Biochemist: The target is a winged helix DNA-binding protein from Acidobacteriota, with this sequence: MPKKTLDPLPSAAFQILLALVDGDSHGYAIMRHVAEQTAGRMRLGPGTLYSSIQSLLEAGLIEEMERESEERRRFYRLTSAGRRCVRDEIERLEELVRVARSKKRLLEGEYV

The starting minibinder is: MNYEGLSKKQIRRIKKAEKPLDANKKLSTKKFKEAKKEGLNLKKTFEKLMDEGFKLYQVFMKIVEKIRAEDN

Computed backbone of the complex, before any changes:
């Protein structure tokens, strides 16, 4: 069972879930998508990625799709719980940005 | 990993059994960086390393199942 809605997702977990919003995907493609989403700041190695995927599978936030006969790659998609988790995290981030922007003028000393 | 209902001894054994997974995470990342430097097929290498990690995880989970079954 996920913890309280106020607990933030680990950064890698959120990025993987976000990458799967566009559709089902497999390991290397997820790694590339996360790197793109984060402007290169997060490049998940295969070790970190398989570990993160296992955690998400165990949490019920993603599921592995049945492989078609000649396909060797493992494909994943969001579950209903995973989609809710992404929506909840987006709302949390939106609130954080709103609060941060209310303080931005104090940090920069410039009015534009 | 859910430790609910396990003894301290069972948890210690599970954490010991988990060490090869932790080592593999570091090794896989290192191997991928080396493949990148050598100009190998990155997509194929990445998927191969992930598959090796999943297989190692399955071995680990069999060990966990045996440990959970003891004294239950």
């Amino acid at each position: 069972m996920p913890k309280k809605t106020l607990d933030p997702l680990p950064s890698a977990a959120f990025q993987i879930l976000l990458a799967l919003v566009d559709g089902d995907s497999h390991g290397y493609a997820i790694m590339r998508h996360v790197a793109e989403q984060t402007a290169g700041r997060m490049r998940l190695g295969p070790g970190t990625l398989y570990s993160s995927i296992q955690s998400l599978l165990e949490a019920g936030l993603i599921e592995e799709m049945e492989r078609e006969s000649e396909e060797r790659r493992r494909f994943y998609r969001l579950t209903s719980a995973g989609r809710r988790c992404v929506r909840d995290e987006i709302e949390r981030l939106e609130e954080l940005v709103r609060v941060a922007r209310s303080k931005k003028r104090l940090l920069e000393g410039e009015y534009v | 990993m859910n430790y609910e209902g396990l003894s301290k001894k069972q948890i210690r054994r599970i954490k010991k059994a988990e060490k090869p997974l932790d080592a593999n995470k570091k090794l896989s990342t290192k191997k991928f960086k080396e493949a990148k430097k050598e100009g190998l097929n990155l997509k194929k290498t990445f998927e191969k390393l992930m598959d090796e990690g999943f297989k190692l995880y399955q071995v680990f989970m069999k060990i966990v199942e045996k440990i959970r079954a003891e004294d239950n």

Every structure here is predicted, and every verdict on binding is computed from those structures rather than measured.

What's the likely effect of the binder replacements K43E and F54H?

Structural biologist: Likely a gain in binding, so this becomes the baseline. Both sit on the binder's second helix. K43 puts a positive charge near target R73, whereas glutamate forms a salt bridge with it and still touches target Y28. H54 gives up phenylalanine's contacts with target I53 and Q54 but hydrogen-bonds to Y50 and R74. Elsewhere, binder S28 gains a hydrogen bond and N24 loses one. Either replacement could account for the improvement.

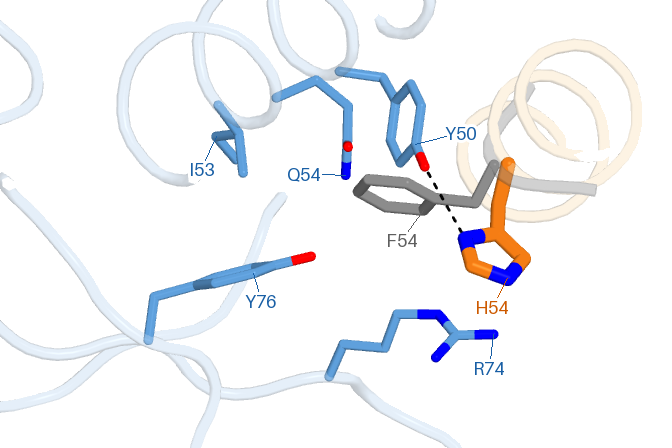
F54H beside target Y50, I53, Q54 and R74, with the old side chain gray, the new one orange and target residues blue. Only one of the repeated predictions is pictured each time, with dashes for its possible hydrogen bonds; the text follows the consensus of the predictions, so the two can differ.

Biochemist: Is the K25F, E47Q variant going to bind the target worse?

Structural biologist: Yes, far worse by prediction, and no reliable pose emerges. In the baseline, binder K25 on the first helix only grazes the target, while E47 on the second hydrogen-bonds to target H26 and the backbone of G27 and Y28. Neutral glutamine may suit that site less well, but there are no new contacts to judge from.

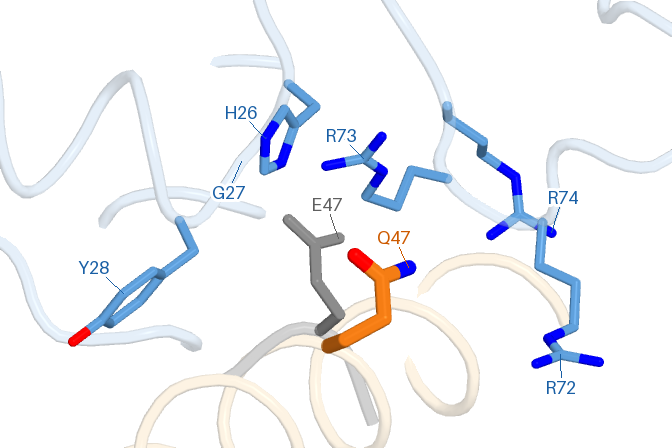
E47Q with target H26, G27, Y28 and R73.

Biochemist: Do K25R and L49R make the association less stable?

Structural biologist: Yes, the modelled association becomes less stable. Binder R25 hydrogen-bonds to target S51, and R49, on the second helix, still meets target P46, but binder S28 loses its hydrogen bond to the target's G47 backbone. Putting a charge where leucine covers a nonpolar proline ring may be costly.

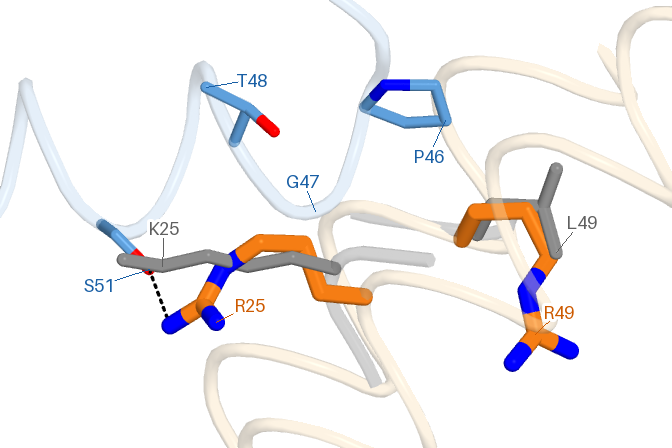
K25R and L49R with target P46, G47, T48 and S51.

Biochemist: What happens to binding in the F46M, H54Q variant?

Structural biologist: It likely goes down. From the binder's second helix, F46 nestles among target G27, Y28, M31, G45, P46 and L49, and methionine misses both glycines. Binder Q54 keeps the hydrogen bond to target R74 but lets go of Y50. Each replacement trades a flat ring for a flexible chain, which plausibly loosens the fit.

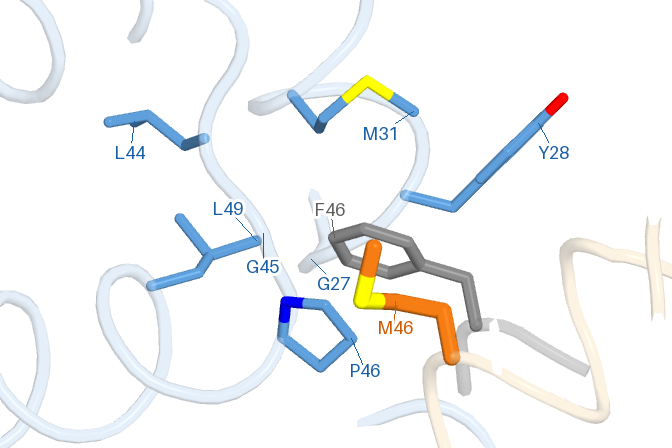
F46M among target G27, Y28, M31, G45, P46 and L49.

Biochemist: Would F32D and L42I leave it binding any differently from the baseline?

Structural biologist: Yes, it is expected to bind far more weakly, and its placement becomes uncertain. In the baseline, F32 on the binder's first helix rests against target P46, and L42 on the second against target Y28. I suspect a carboxylate is poorly tolerated at that nonpolar contact, though isoleucine's different branching could contribute.

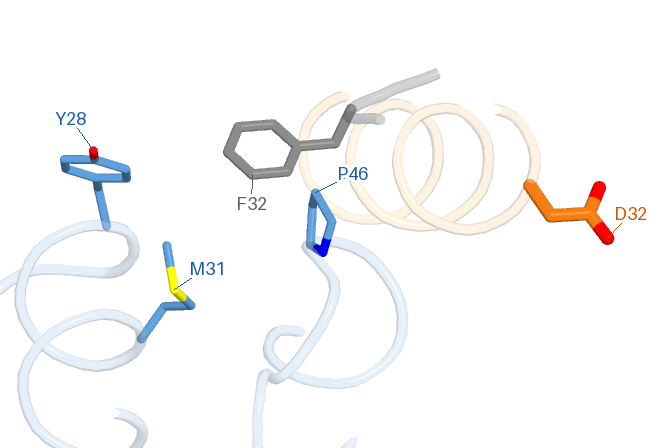
F32D laid onto the earlier design's pose, with target Y28, M31 and P46.

Biochemist: Is binding preserved in the T29D, G53N variant?

Structural biologist: Preserved and improved in the prediction, so both replacements join the baseline. T29, on the binder's first helix, only brushes target G45 and P46. Aspartate settles against G45 and G47 and hydrogen-bonds to the G47 and T48 backbone and the T48 side chain. This is the start of a target helix, where exposed amide groups generally welcome a negative charge. On the binder's second helix, N53 lies against target Y50, which glycine scarcely reaches, and the backbone of binder M1 gains a hydrogen bond to target E58. The two replacements' contributions can't be separated.

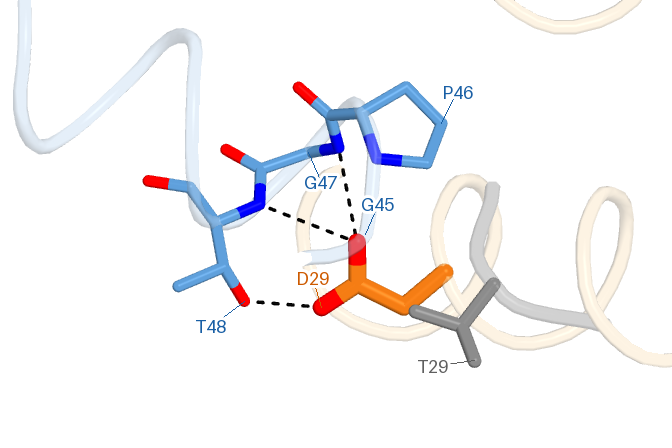
T29D with target G45, P46, G47 and T48.

Biochemist: What's the likely effect of S28F with L49N?

Structural biologist: Likely a loss in binding, which the contacts don't explain. Binder position 28, on the first helix, only skims target P46 and G47 with either side chain, and N49 still touches target P46. Polar asparagine may be a poorer partner for proline than leucine is.

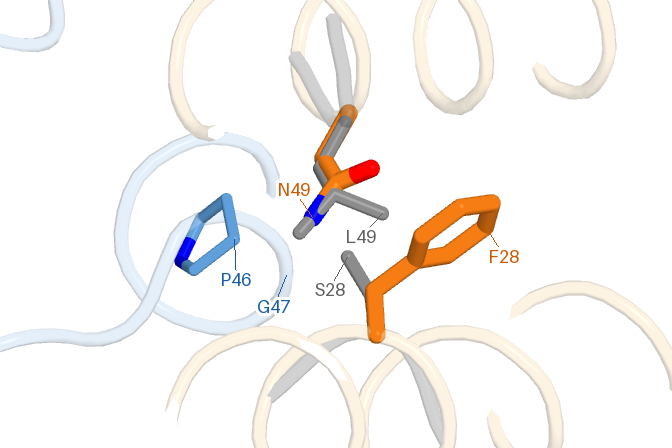
S28F and L49N with target P46 and G47.

Biochemist: Is the K36E, D51E variant going to bind worse?

Structural biologist: No, about equally in the prediction, so the baseline stays. On the binder's first helix, E36 turns a like-charge pairing with target R43 into a salt bridge. On the second, E51 keeps aspartate's bridge to target R74. The added bridge brings no evident benefit, perhaps because water competes for those charges.

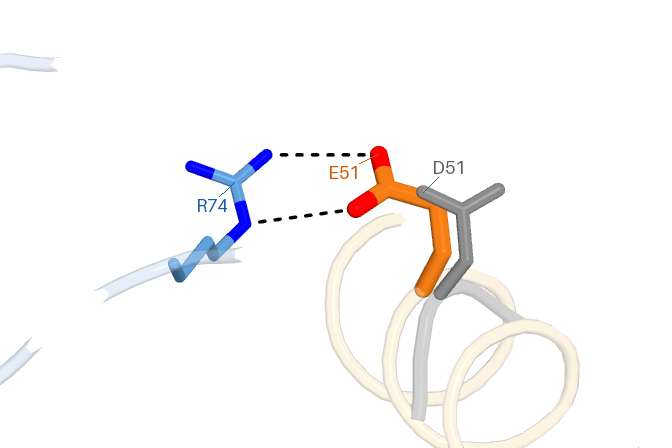
D51E with target R74.

Biochemist: Do F46V and N53Q make the association less stable?

Structural biologist: Yes, its computed stability falls. Of phenylalanine's target neighbours, valine reaches only Y28 and M31, and binder D29 loses its hydrogen bond to the target's T48 backbone. Binder Q53 still meets target Y50, so the smaller side chain at 46 seems the likelier cause.

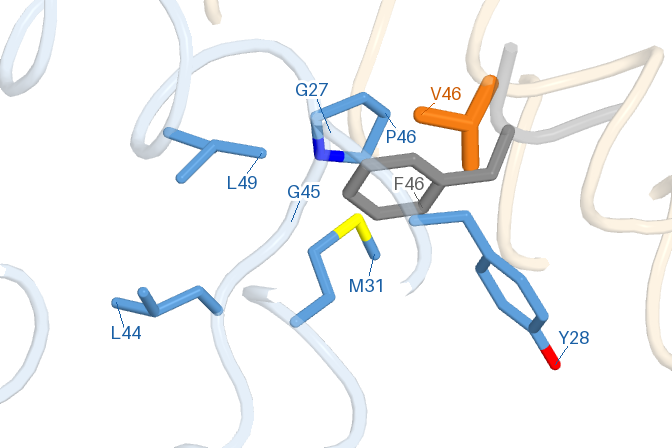
F46V with target G27, Y28, M31, G45, P46 and L49.

Biochemist: What happens to binding with N2S and D51E?

Structural biologist: It likely stays put, and neither is kept. Binder N2, in a loop, has only a marginal contact with target E58, and serine makes no steady contact. Binder E51 again pairs with target R74, suggesting either acid serves there.

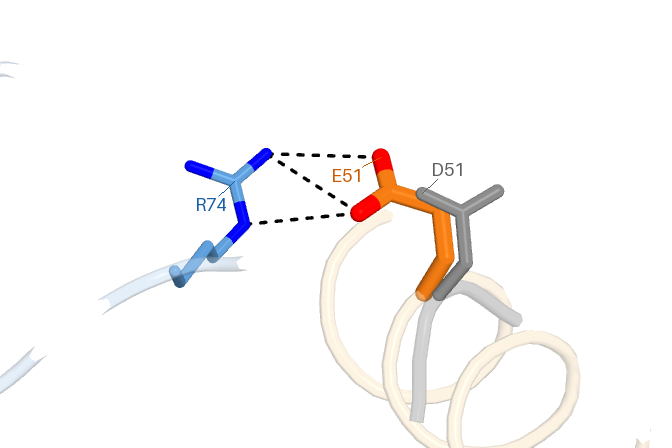
D51E beside target R74.

Biochemist: Would F32Y and E43D leave it binding any differently?

Structural biologist: No, essentially no differently as modelled, so the baseline stands. Binder Y32 retains the contact with target P46 but drops M31. The shorter D43 stays against target Y28 and loses the salt bridge to R73. That hints that any earlier benefit from K43E owes more to removing repulsion than to the bridge.

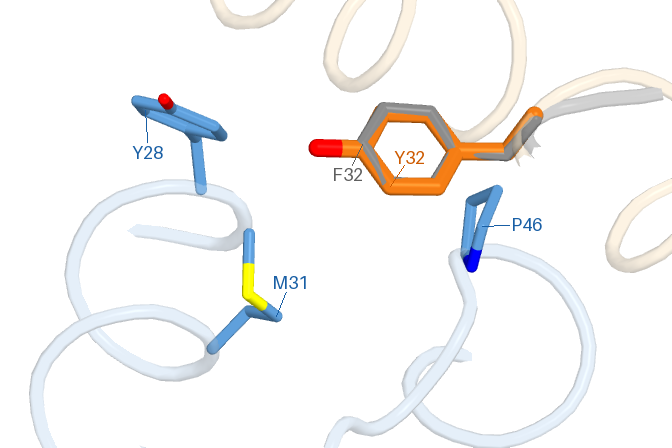
F32Y with target Y28, M31 and P46.

Biochemist: Is binding preserved in the K25M, K36R variant?

Structural biologist: No, predicted binding is greatly reduced, with no dependable pose. In this baseline, binder K25 lies along target G47, T48 and S51, and methionine removes its charged tip. Binder R36 retains a positive charge at a position close to target R43. Either could matter, but the cause is unresolved.

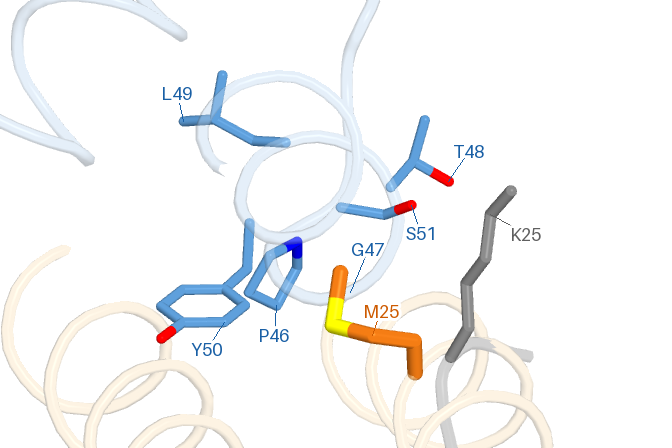
K25M laid onto the earlier design's pose, with target G47, T48 and S51.

Biochemist: What's the likely effect of F46K and E47I?

Structural biologist: Likely a large loss in binding. Binder K46 touches only target Y28 and M31 and brings a charge into a mostly nonpolar site. Binder I47 still meets target R73 but cannot make glutamate's hydrogen bonds to H26 and the Y28 backbone. A new hydrogen bond from binder N53 to the target's P46 backbone apparently falls well short of compensating.

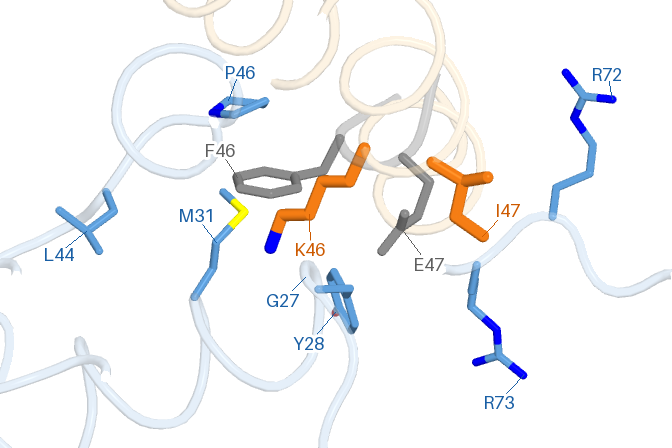
F46K and E47I with target Y28, M31, P46 and R73.

Biochemist: Is the E43Y, L49I variant going to bind worse?

Structural biologist: No, it is expected to bind about equally, and isn't carried forward. Binder Y43 keeps the contact with target Y28 without bridging to R73, further evidence that the bridge is dispensable. Binder I49 still offers target P46 a hydrocarbon surface, which may be why it is tolerated.

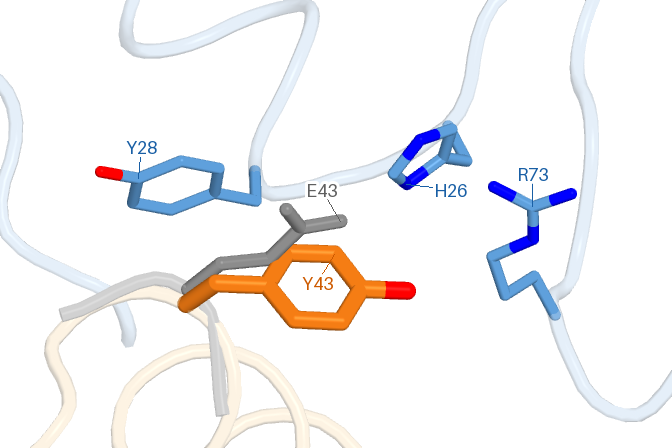
E43Y with target H26, Y28 and R73.

Biochemist: Do D29V and F46H make the association less stable?

Structural biologist: Yes, it is predicted to be less stable. Valine forfeits aspartate's hydrogen bonds to target G47 and T48. Histidine keeps a ring at binder position 46, but a smaller, more polar one that misses target G45 and L49. Binder K25 and E43 gain hydrogen bonds to target S51 and H26 respectively, seemingly too little to offset this.

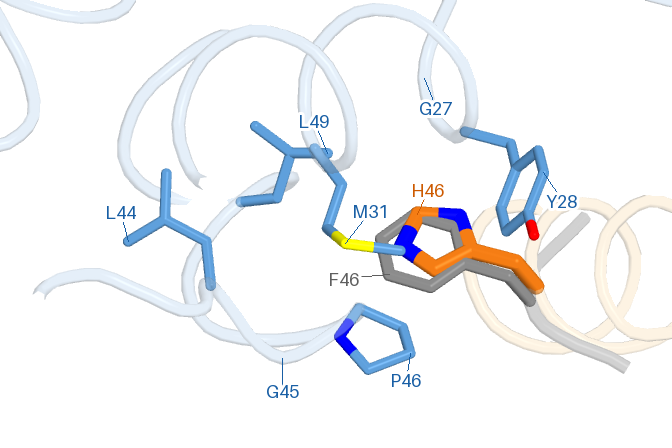
F46H with target G27, Y28, M31, G45, P46 and L49.

Biochemist: What happens to binding in the F32L, E47A variant?

Structural biologist: It likely goes down. Binder L32 holds target P46 but loses M31, and A47 loses the hydrogen bonds to target H26 and the Y28 backbone. Since the F32Y variant sheds the same M31 contact without evident cost, I suspect the alanine more.

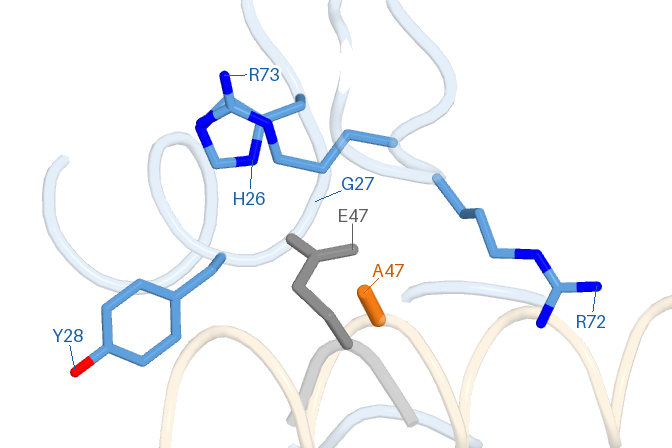
E47A with target H26, Y28, R72 and R73.

Biochemist: Would K25Y and R68E leave it binding any differently?

Structural biologist: Yes, far more weakly by prediction, and the binder can't be placed with confidence. Binder R68, on the second helix, has no steady target contact, so suspicion falls on tyrosine displacing lysine beside target G47, T48 and S51. An indirect effect of the charge reversal remains possible.

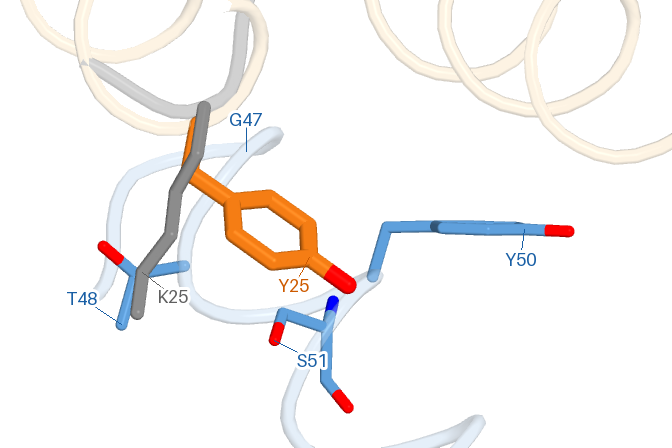
K25Y laid onto the earlier design's pose, with target G47, T48, Y50 and S51.

Biochemist: Which design comes out best overall?

Structural biologist: The baseline carrying T29D, K43E, G53N and F54H. Its predicted binding is far better than the starting design's, and its interface is modelled with confidence. Its sequence is: MNYEGLSKKQIRRIKKAEKPLDANKKLSDKKFKEAKKEGLNLEKTFEKLMDENHKLYQVFMKIVEKIRAEDN

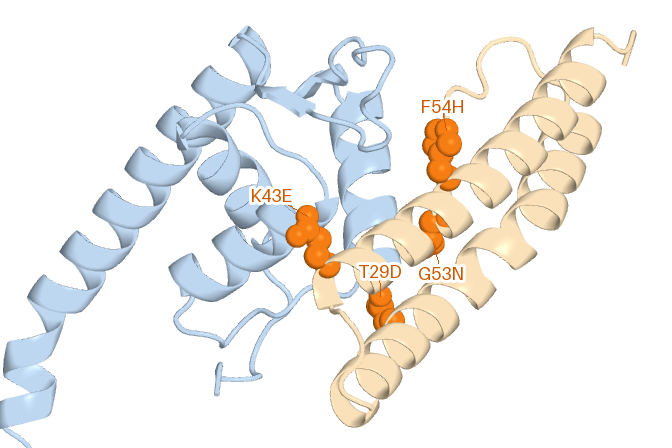
The whole final complex, with the target pale blue, the binder pale orange and side chains that differ from the start as orange spheres.

Biochemist: What does this target want from a binder?

Structural biologist: The replacements come in pairs, so preferences at single positions are inferences. The predictions favor a nonpolar core, with binder F46 filling the site around target Y28, M31 and P46, supported by an aromatic ring at binder position 32 and leucine or isoleucine at 49.

Around that core, they favor well-placed polar groups: binder D29 at the target's G47 and T48 backbone, E47 at target H26 and the Y28 backbone, H54 at target Y50 and R74, and N53 against target Y50. Either acid at binder position 51 pairs with target R74, while 43 accepts glutamate, aspartate or tyrosine and is probably best without a positive charge.

They argue against shrinking or charging binder F46, removing the acids at 29 or 47, and putting aspartate at 32 or polar side chains at 49. They also favor keeping binder K25, since every variant replacing it fares worse, and those with an uncharged side chain there have no reliable pose.